The starting design is a 118-residue nanobody that sits against a strand and the neighbouring loops of an FR47-like protein from Kribbella. Its structures and binding outcomes are all computed predictions, not measurements.

Target sequence: MIVWAAHGFGPGIRAWYEGDAVAVASPDVSKHDRLAVIGPVDDAVRLTADVLAEVGPSYRPFGDEALIRELAERVPGLGFSAAFGWMDSDTLPDLTTTAAWLDDESGLEELLAAASPSSYAWPGHPGVRRWAAVTGEHGELLSIAADAWSAPEVGFLAGVATHPVARGKGLSRQVCGFVTAELVKRHGRVGLMVNGDNTPAIKVYERLGYTYRRVAAASVRSWSPGGLHGERRA

Starting nanobody: EVQLVESGGGLVQPGGSLTLSCAASGFTISNVLAAWYRQAPGKKRELVAGVVNKLLISYMDSVKGRFTISRDNAKNSVYLQMNSLRAEDTAVYYCAAQNRRSYDFDYWGQGTLVTVSS

Predicted complex (target, then binder):
Amino acid sequence: MIVWAAHGFGPGIRAWYEGDAVAVASPDVSKHDRLAVIGPVDDAVRLTADVLAEVGPSYRPFGDEALIRELAERVPGLGFSAAFGWMDSDTLPDLTTTAAWLDDESGLEELLAAASPSSYAWPGHPGVRRWAAVTGEHGELLSIAADAWSAPEVGFLAGVATHPVARGKGLSRQVCGFVTAELVKRHGRVGLMVNGDNTPAIKVYERLGYTYRRVAAASVRSWSPGGLHGERRA
Amino acid sequence: EVQLVESGGGLVQPGGSLTLSCAASGFTISNVLAAWYRQAPGKKRELVAGVVNKLLISYMDSVKGRFTISRDNAKNSVYLQMNSLRAEDTAVYYCAAQNRRSYDFDYWGQGTLVTVSS
Repeated sequence: MIVWAAHGFGPGIRAWYEGDAVAVASPDVSKHDRLAVIGPVDDAVRLTADVLAEVGPSYRPFGDEALIRELAERVPGLGFSAAFGWMDSDTLPDLTTTAAWLDDESGLEELLAAASPSSYAWPGHPGVRRWAAVTGEHGELLSIAADAWSAPEVGFLAGVATHPVARGKGLSRQVCGFVTAELVKRHGRVGLMVNGDNTPAIKVYERLGYTYRRVAAASVRSWSPGGLHGERRA
Repeated sequence: EVQLVESGGGLVQPGGSLTLSCAASGFTISNVLAAWYRQAPGKKRELVAGVVNKLLISYMDSVKGRFTISRDNAKNSVYLQMNSLRAEDTAVYYCAAQNRRSYDFDYWGQGTLVTVSS
């Protein structure tokens, strides 16, 4: 997760450590300015407070759920936003698939609107590089997934959607397996974010070799110039 | 005065090795991302390697397995061990560090020339 956030230390990436805690600020990655945090709680609390004062309130701390709950409680002005899943894999899936990369992105927005309207990945959005699909006999989009926000060391799978009439036929496993294989070959590892209550998707990813971790995000609830040190909000 | 000073560049044959050193003075290089960049003539400056701590290090693809970045906080220094050098590694190599206090300031060295030629 933090290696994905570091994005090969590309433009705009900043990183800090204090003791055994590490923080990485990643602008505009998967729809948010994100602040990945790892390490012991006491070090991470001090580090997160200092870094948010530097980078500003648009940055969302994210990491292991237990850590983020402590940050939300102990960093003034920070509030807990959501728990979710991070899944990753370095395994090439062994499956037969009819999925392929799309040349023509027509119909993607309609499928996403019908099947996954809360998707962070949409055609034409920054960082969404390409789409794969399983198509029907007449070229209709049945199941889709994106290569989006891939870092040099960790690819990222997003935008998974299956047309309602095509569900229950294993098509999401086919398209996700295709993208997973392509991203593992290119980057050595692939990650994704998934809602913790999306049991069907989590099972598909587990069958493809992904492992699940509980993670969370926090966000700044109130902010003023000078950061989150409490004096300005108390 | 705040400085990053690179040393260790020079002429080397293909397959050879060099160690680049970067010494910081006037500020502490610890606790932030430090990096080596390079720029070949007529090309854009590119990130070669970056280090935060032992848990977070990144390399450009073409140098993985050949180059090793490290830091020595006691000496306020960053190093780049370059092995199995190739002609395409010829460039001016720059040390860079983020400012610990503010993102408004980034520090860069003047560069050290590495020439890989038979």

Numbering is sequential along each chain, not by an antibody scheme. The binder's CDR1 pairs backbone to backbone with the strand, Asn31 with target Tyr17 and Leu33 with target Ala15. Binder Leu33, Leu47, Val52, Leu56 and Ser58 gather around target Phe9, while CDR3 lies against target Arg14. Each variant is compared with its parent, the best design so far.

The first variant changes binder glutamine 98 to valine. This CDR3 glutamine hydrogen-bonds to the backbone of target Ile13 and Ala15 and rests against Arg14. Set against the parent, the variant has far inferior predicted binding. No reliable pose emerges, plausibly because a short, nonpolar valine cannot supply those bonds.

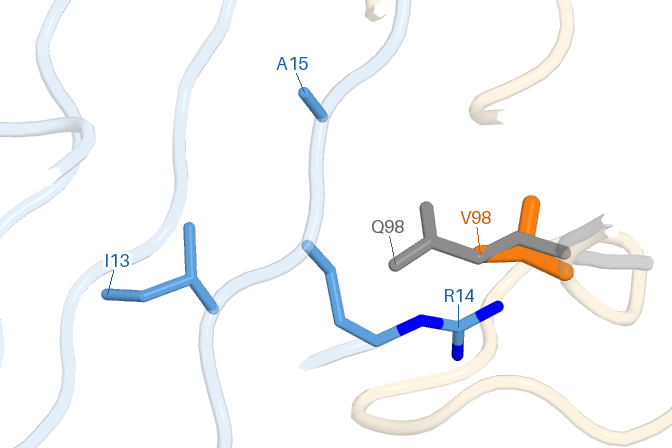
Glutamine 98 (gray) to valine (orange), laid onto the parent's pose, with target Ile13, Arg14 and Ala15 in blue. Throughout, dashed lines are the polar contacts of just the one model drawn; the text follows the consensus of the predictions, so the two can differ.

The next changes leucine 56 to isoleucine in CDR2, where the leucine meets target Val3, Ala6 and Phe9. After this mutation, the binder is predicted to hold on more loosely. Ile56 touches target Ile2, Phe9 and Val22, and CDR1 loses its backbone pairing. Branching nearer the backbone may shift the binder off the strand.

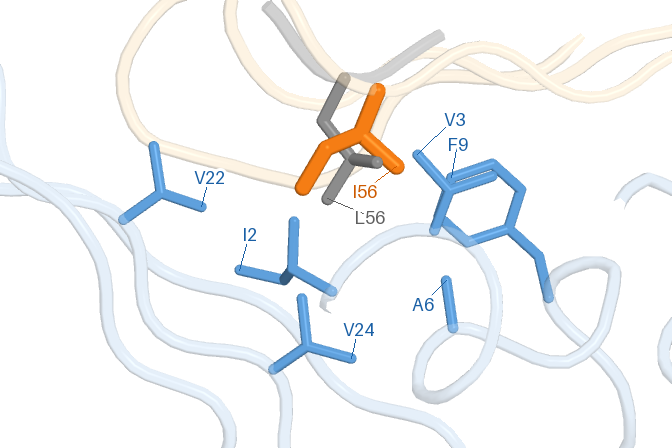
Leucine 56 to isoleucine, with target Ile2, Val3, Ala6, Phe9 and Val22.

Mutating serine 30 to glycine removes a CDR1 side chain that only grazes target Tyr17. In this variant the modelled hold is much stronger, and it becomes the parent. Gly30 makes no lasting contact, but its neighbour Asn31 gains packing and a further hydrogen bond with Tyr17. Glycine's backbone freedom probably lets the asparagine settle into place.

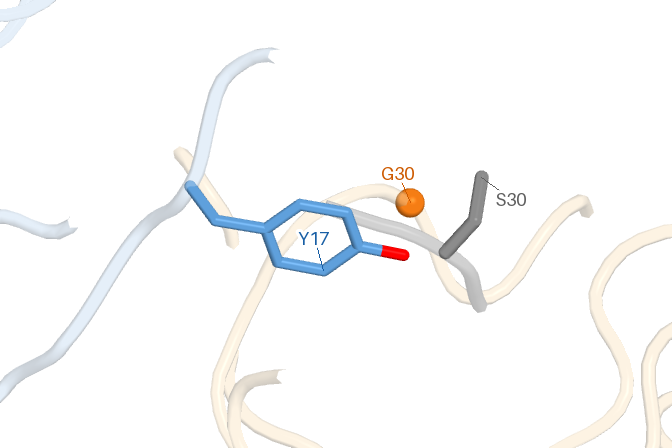
Serine 30 to glycine, beside target Tyr17.

Valine 52 to isoleucine enlarges a CDR2 side chain lying among target Phe9, Ala15 and Tyr17. With this change, the predicted interaction is severely undermined. The binder finds no dependable placement, which suggests that the site is too snug for an extra carbon.

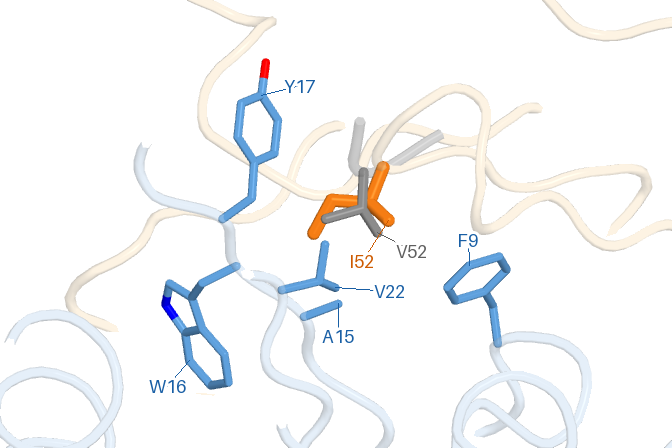
Valine 52 to isoleucine, with target Phe9, Ala15, Trp16 and Tyr17.

Nearby, glycine 50 to valine adds a side chain where the binder just brushes target Phe9. The variant loses much of its predicted affinity. There is no trustworthy structure to inspect, but valine may take up space that the phenyl ring needs.

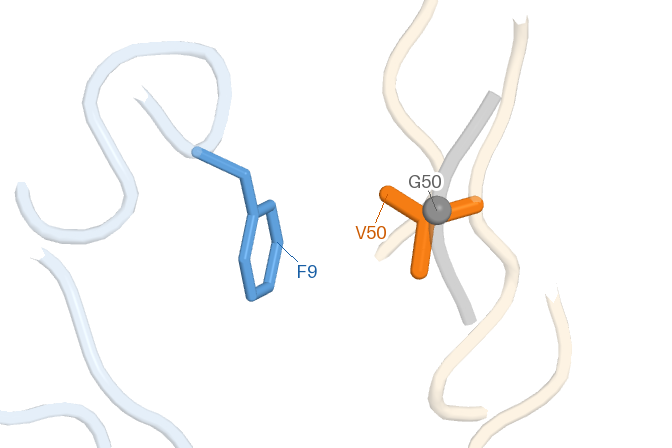
Glycine 50 to valine, beside target Phe9.

In CDR3, asparagine 99 to glycine alters a residue whose backbone hydrogen-bonds to target Arg14. Computed binding proves superior to the parent's, and the mutation is carried forward. Gly99 keeps that bond, and the backbone of binder Arg100 gains one to target Trp16, although Gln98 loses its bond to target Ile13. The asparagine side chain seems dispensable, and a more pliable loop may fit better.

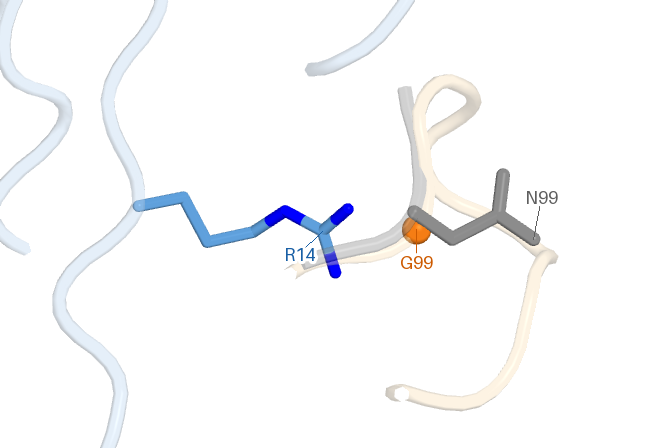
Asparagine 99 to glycine, beside target Arg14.

Another variant combines asparagine 31 to aspartate, glutamine 98 to tyrosine and arginine 101 to leucine. In the parent, Asn31 bonds to target Tyr17, Gln98 engages target Arg14 and Ala15, and Arg101 contacts target Arg14 and Glu54. After these mutations, the binder is expected to hold on far more loosely. No credible pose results. Losing the amides that bond to the strand is a possible cause, but the effects cannot be separated.

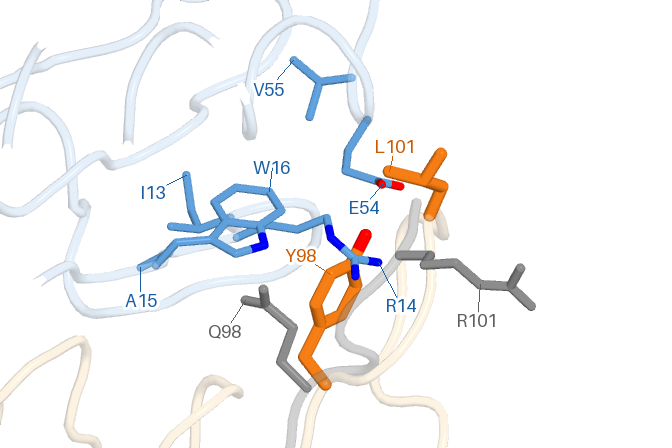
Glutamine 98 to tyrosine and arginine 101 to leucine, laid onto the parent's pose, with target Arg14, Ala15 and Glu54.

Serine 58 to histidine, tyrosine 103 to glycine and aspartate 104 to threonine are also made together. Ser58 touches target Phe9 and hydrogen-bonds to Glu153, while the other two have no stable contact in this parent. The variant's predicted hold is stronger, and all three mutations are kept. His58 retains the Glu153 bond and lies against target Gly8, Phe9, Pro152 and Glu153. Gly103 pairs with the backbone of target Gly12, Thr104 makes no persistent contact, and binder Arg100 loses its bond to target Trp16. Either the ring's broader surface or the new backbone bond could account for the gain.

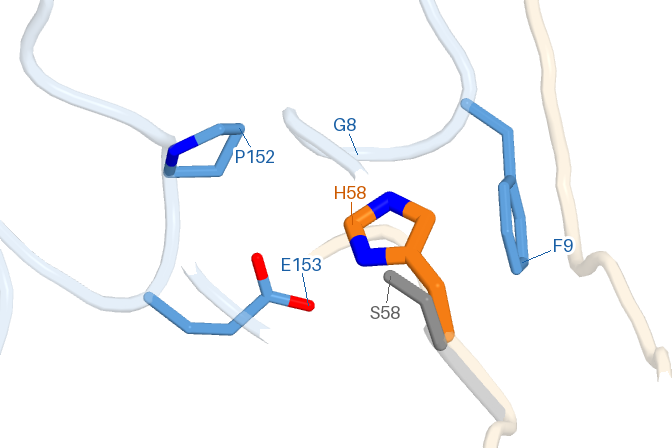
Serine 58 to histidine, with target Gly8, Phe9, Pro152 and Glu153.

Serine 102 to threonine adds a methyl group to a CDR3 residue in glancing contact with target Arg14. The computed interaction is essentially undisturbed, and the parent stays. Thr102 has no regular partner on the target, so the methyl probably matters little.

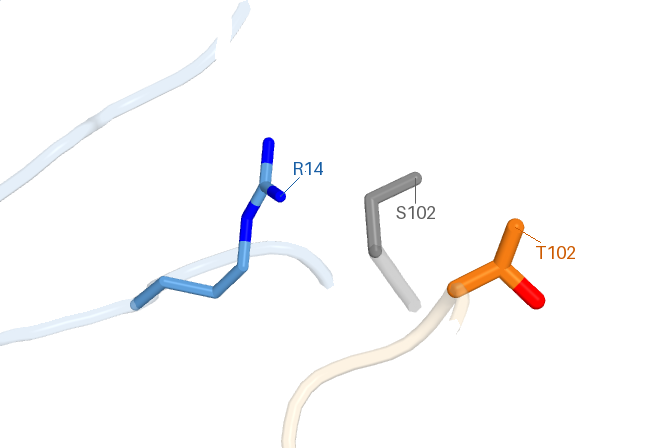
Serine 102 to threonine, near target Arg14.

The following variant returns glycine 30 to serine and changes valine 32 to isoleucine and lysine 54 to threonine. Gly30 has no lasting contact, Val32 skims target Ala15 to Tyr17, and Lys54 grazes target Asp20. The variant loses predicted affinity. The new residues touch the target lightly at most, and although binder Thr104 gains bonds to the target backbone, Asn31 loses its side-chain bonds and packing with target Tyr17. This mirrors the earlier result at position 30 and points to the serine, without excluding the other mutations.

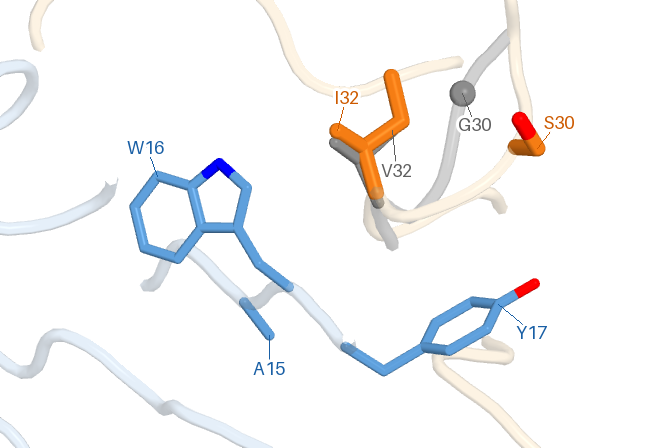
Valine 32 to isoleucine and glycine 30 to serine, with target Ala15, Trp16 and Tyr17.

Asparagine 53 to serine shortens a CDR2 residue that leans on target Tyr17 and hydrogen-bonds to the backbone of Gly19. Predicted binding is indistinguishable from that of the parent, which is retained. Ser53 still meets Tyr17 but lacks the Gly19 bond, while binder Thr104 gains bonds to target Gly12 and Ile13. The lost bond appears either minor or compensated.

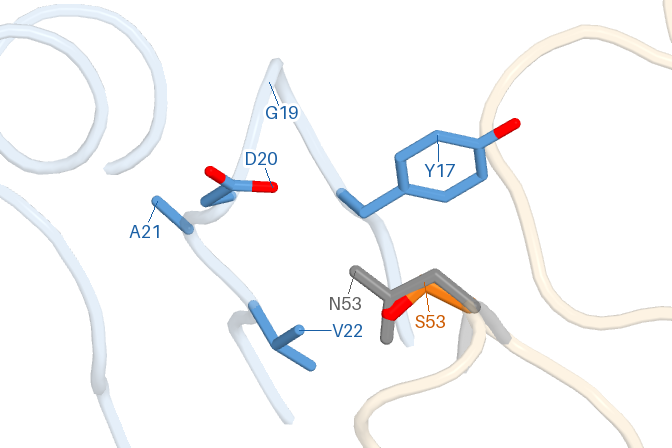
Asparagine 53 to serine, with target Tyr17, Gly19 and Asp20.

Histidine 58 to tyrosine exchanges the ring lying against target Gly8, Phe9, Pro152 and Glu153. Afterwards the modelled binder holds on about as tightly as before, so histidine stays. Tyr58 gives up the Pro152 contact and the Glu153 hydrogen bond, while binder Lys64 forms a salt bridge with Glu153. Either ring seems able to cover this patch.

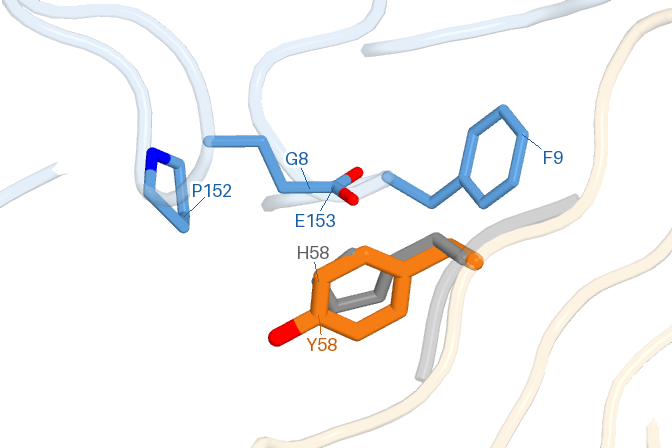
Histidine 58 to tyrosine, with target Gly8, Phe9, Pro152 and Glu153.

Asparagine 31 to leucine replaces the amide that hydrogen-bonds to target Tyr17 with a hydrocarbon of similar size. In this variant the predicted hold is far weaker. Leu31 still rests on Tyr17 and bonds to it through its own backbone, but the side-chain bonds disappear, as does CDR1's backbone pairing with the strand. The amide's polarity, more than its size, probably keeps the loop aligned.

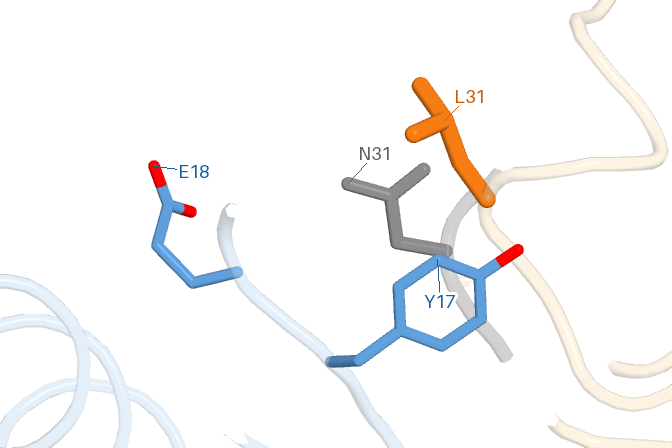
Asparagine 31 to leucine, with target Tyr17 and Glu18.

A further variant joins asparagine 31 to tyrosine, valine 52 to methionine and glycine 103 to histidine. On the target, the original residues engage Tyr17, the patch around Phe9 and Ala15, and the Gly12 backbone, respectively. The variant suffers a large loss of computed affinity. No convincing pose is found. Crowding by the larger side chains would fit the earlier results at positions 31 and 52, though no single mutation can be blamed.

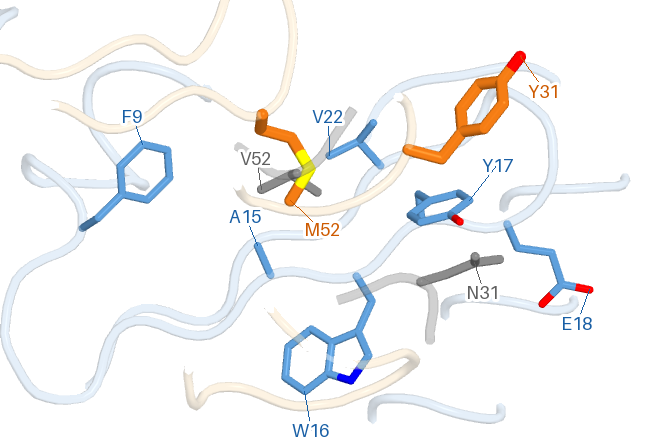
Valine 52 to methionine and asparagine 31 to tyrosine, with target Phe9, Ala15, Trp16 and Tyr17.

The best design overall carries Gly30, His58, Gly99, Gly103 and Thr104. Its interface is modelled with confidence, and its predicted binding is far better than that of the starting design.

Final nanobody: EVQLVESGGGLVQPGGSLTLSCAASGFTIGNVLAAWYRQAPGKKRELVAGVVNKLLIHYMDSVKGRFTISRDNAKNSVYLQMNSLRAEDTAVYYCAAQGRRSGTFDYWGQGTLVTVSS

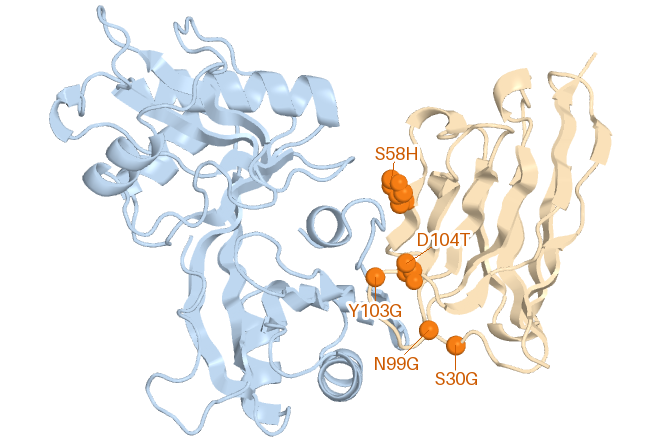
The final complex, with the target pale blue, the binder pale orange and side chains that differ from the start as orange spheres.

The predictions favor a binder that hydrogen-bonds along the target strand from Arg14 to Tyr17 and surrounds target Phe9 with closely fitting side chains. On the binder, this means amides at positions 31 and 98, leucines at 33, 47 and 56, valine at 52 and glycine at 50. At 58, histidine and tyrosine serve about equally beside target Glu153. Glycine is favored at 30 and 99, probably for the freedom it gives the loops, and may also help at 103, while 53 and 102 tolerate conservative changes. The changes to avoid are nonpolar replacements for the amides at 31 and 98, added bulk at 50 or 52, and altered branching at 56.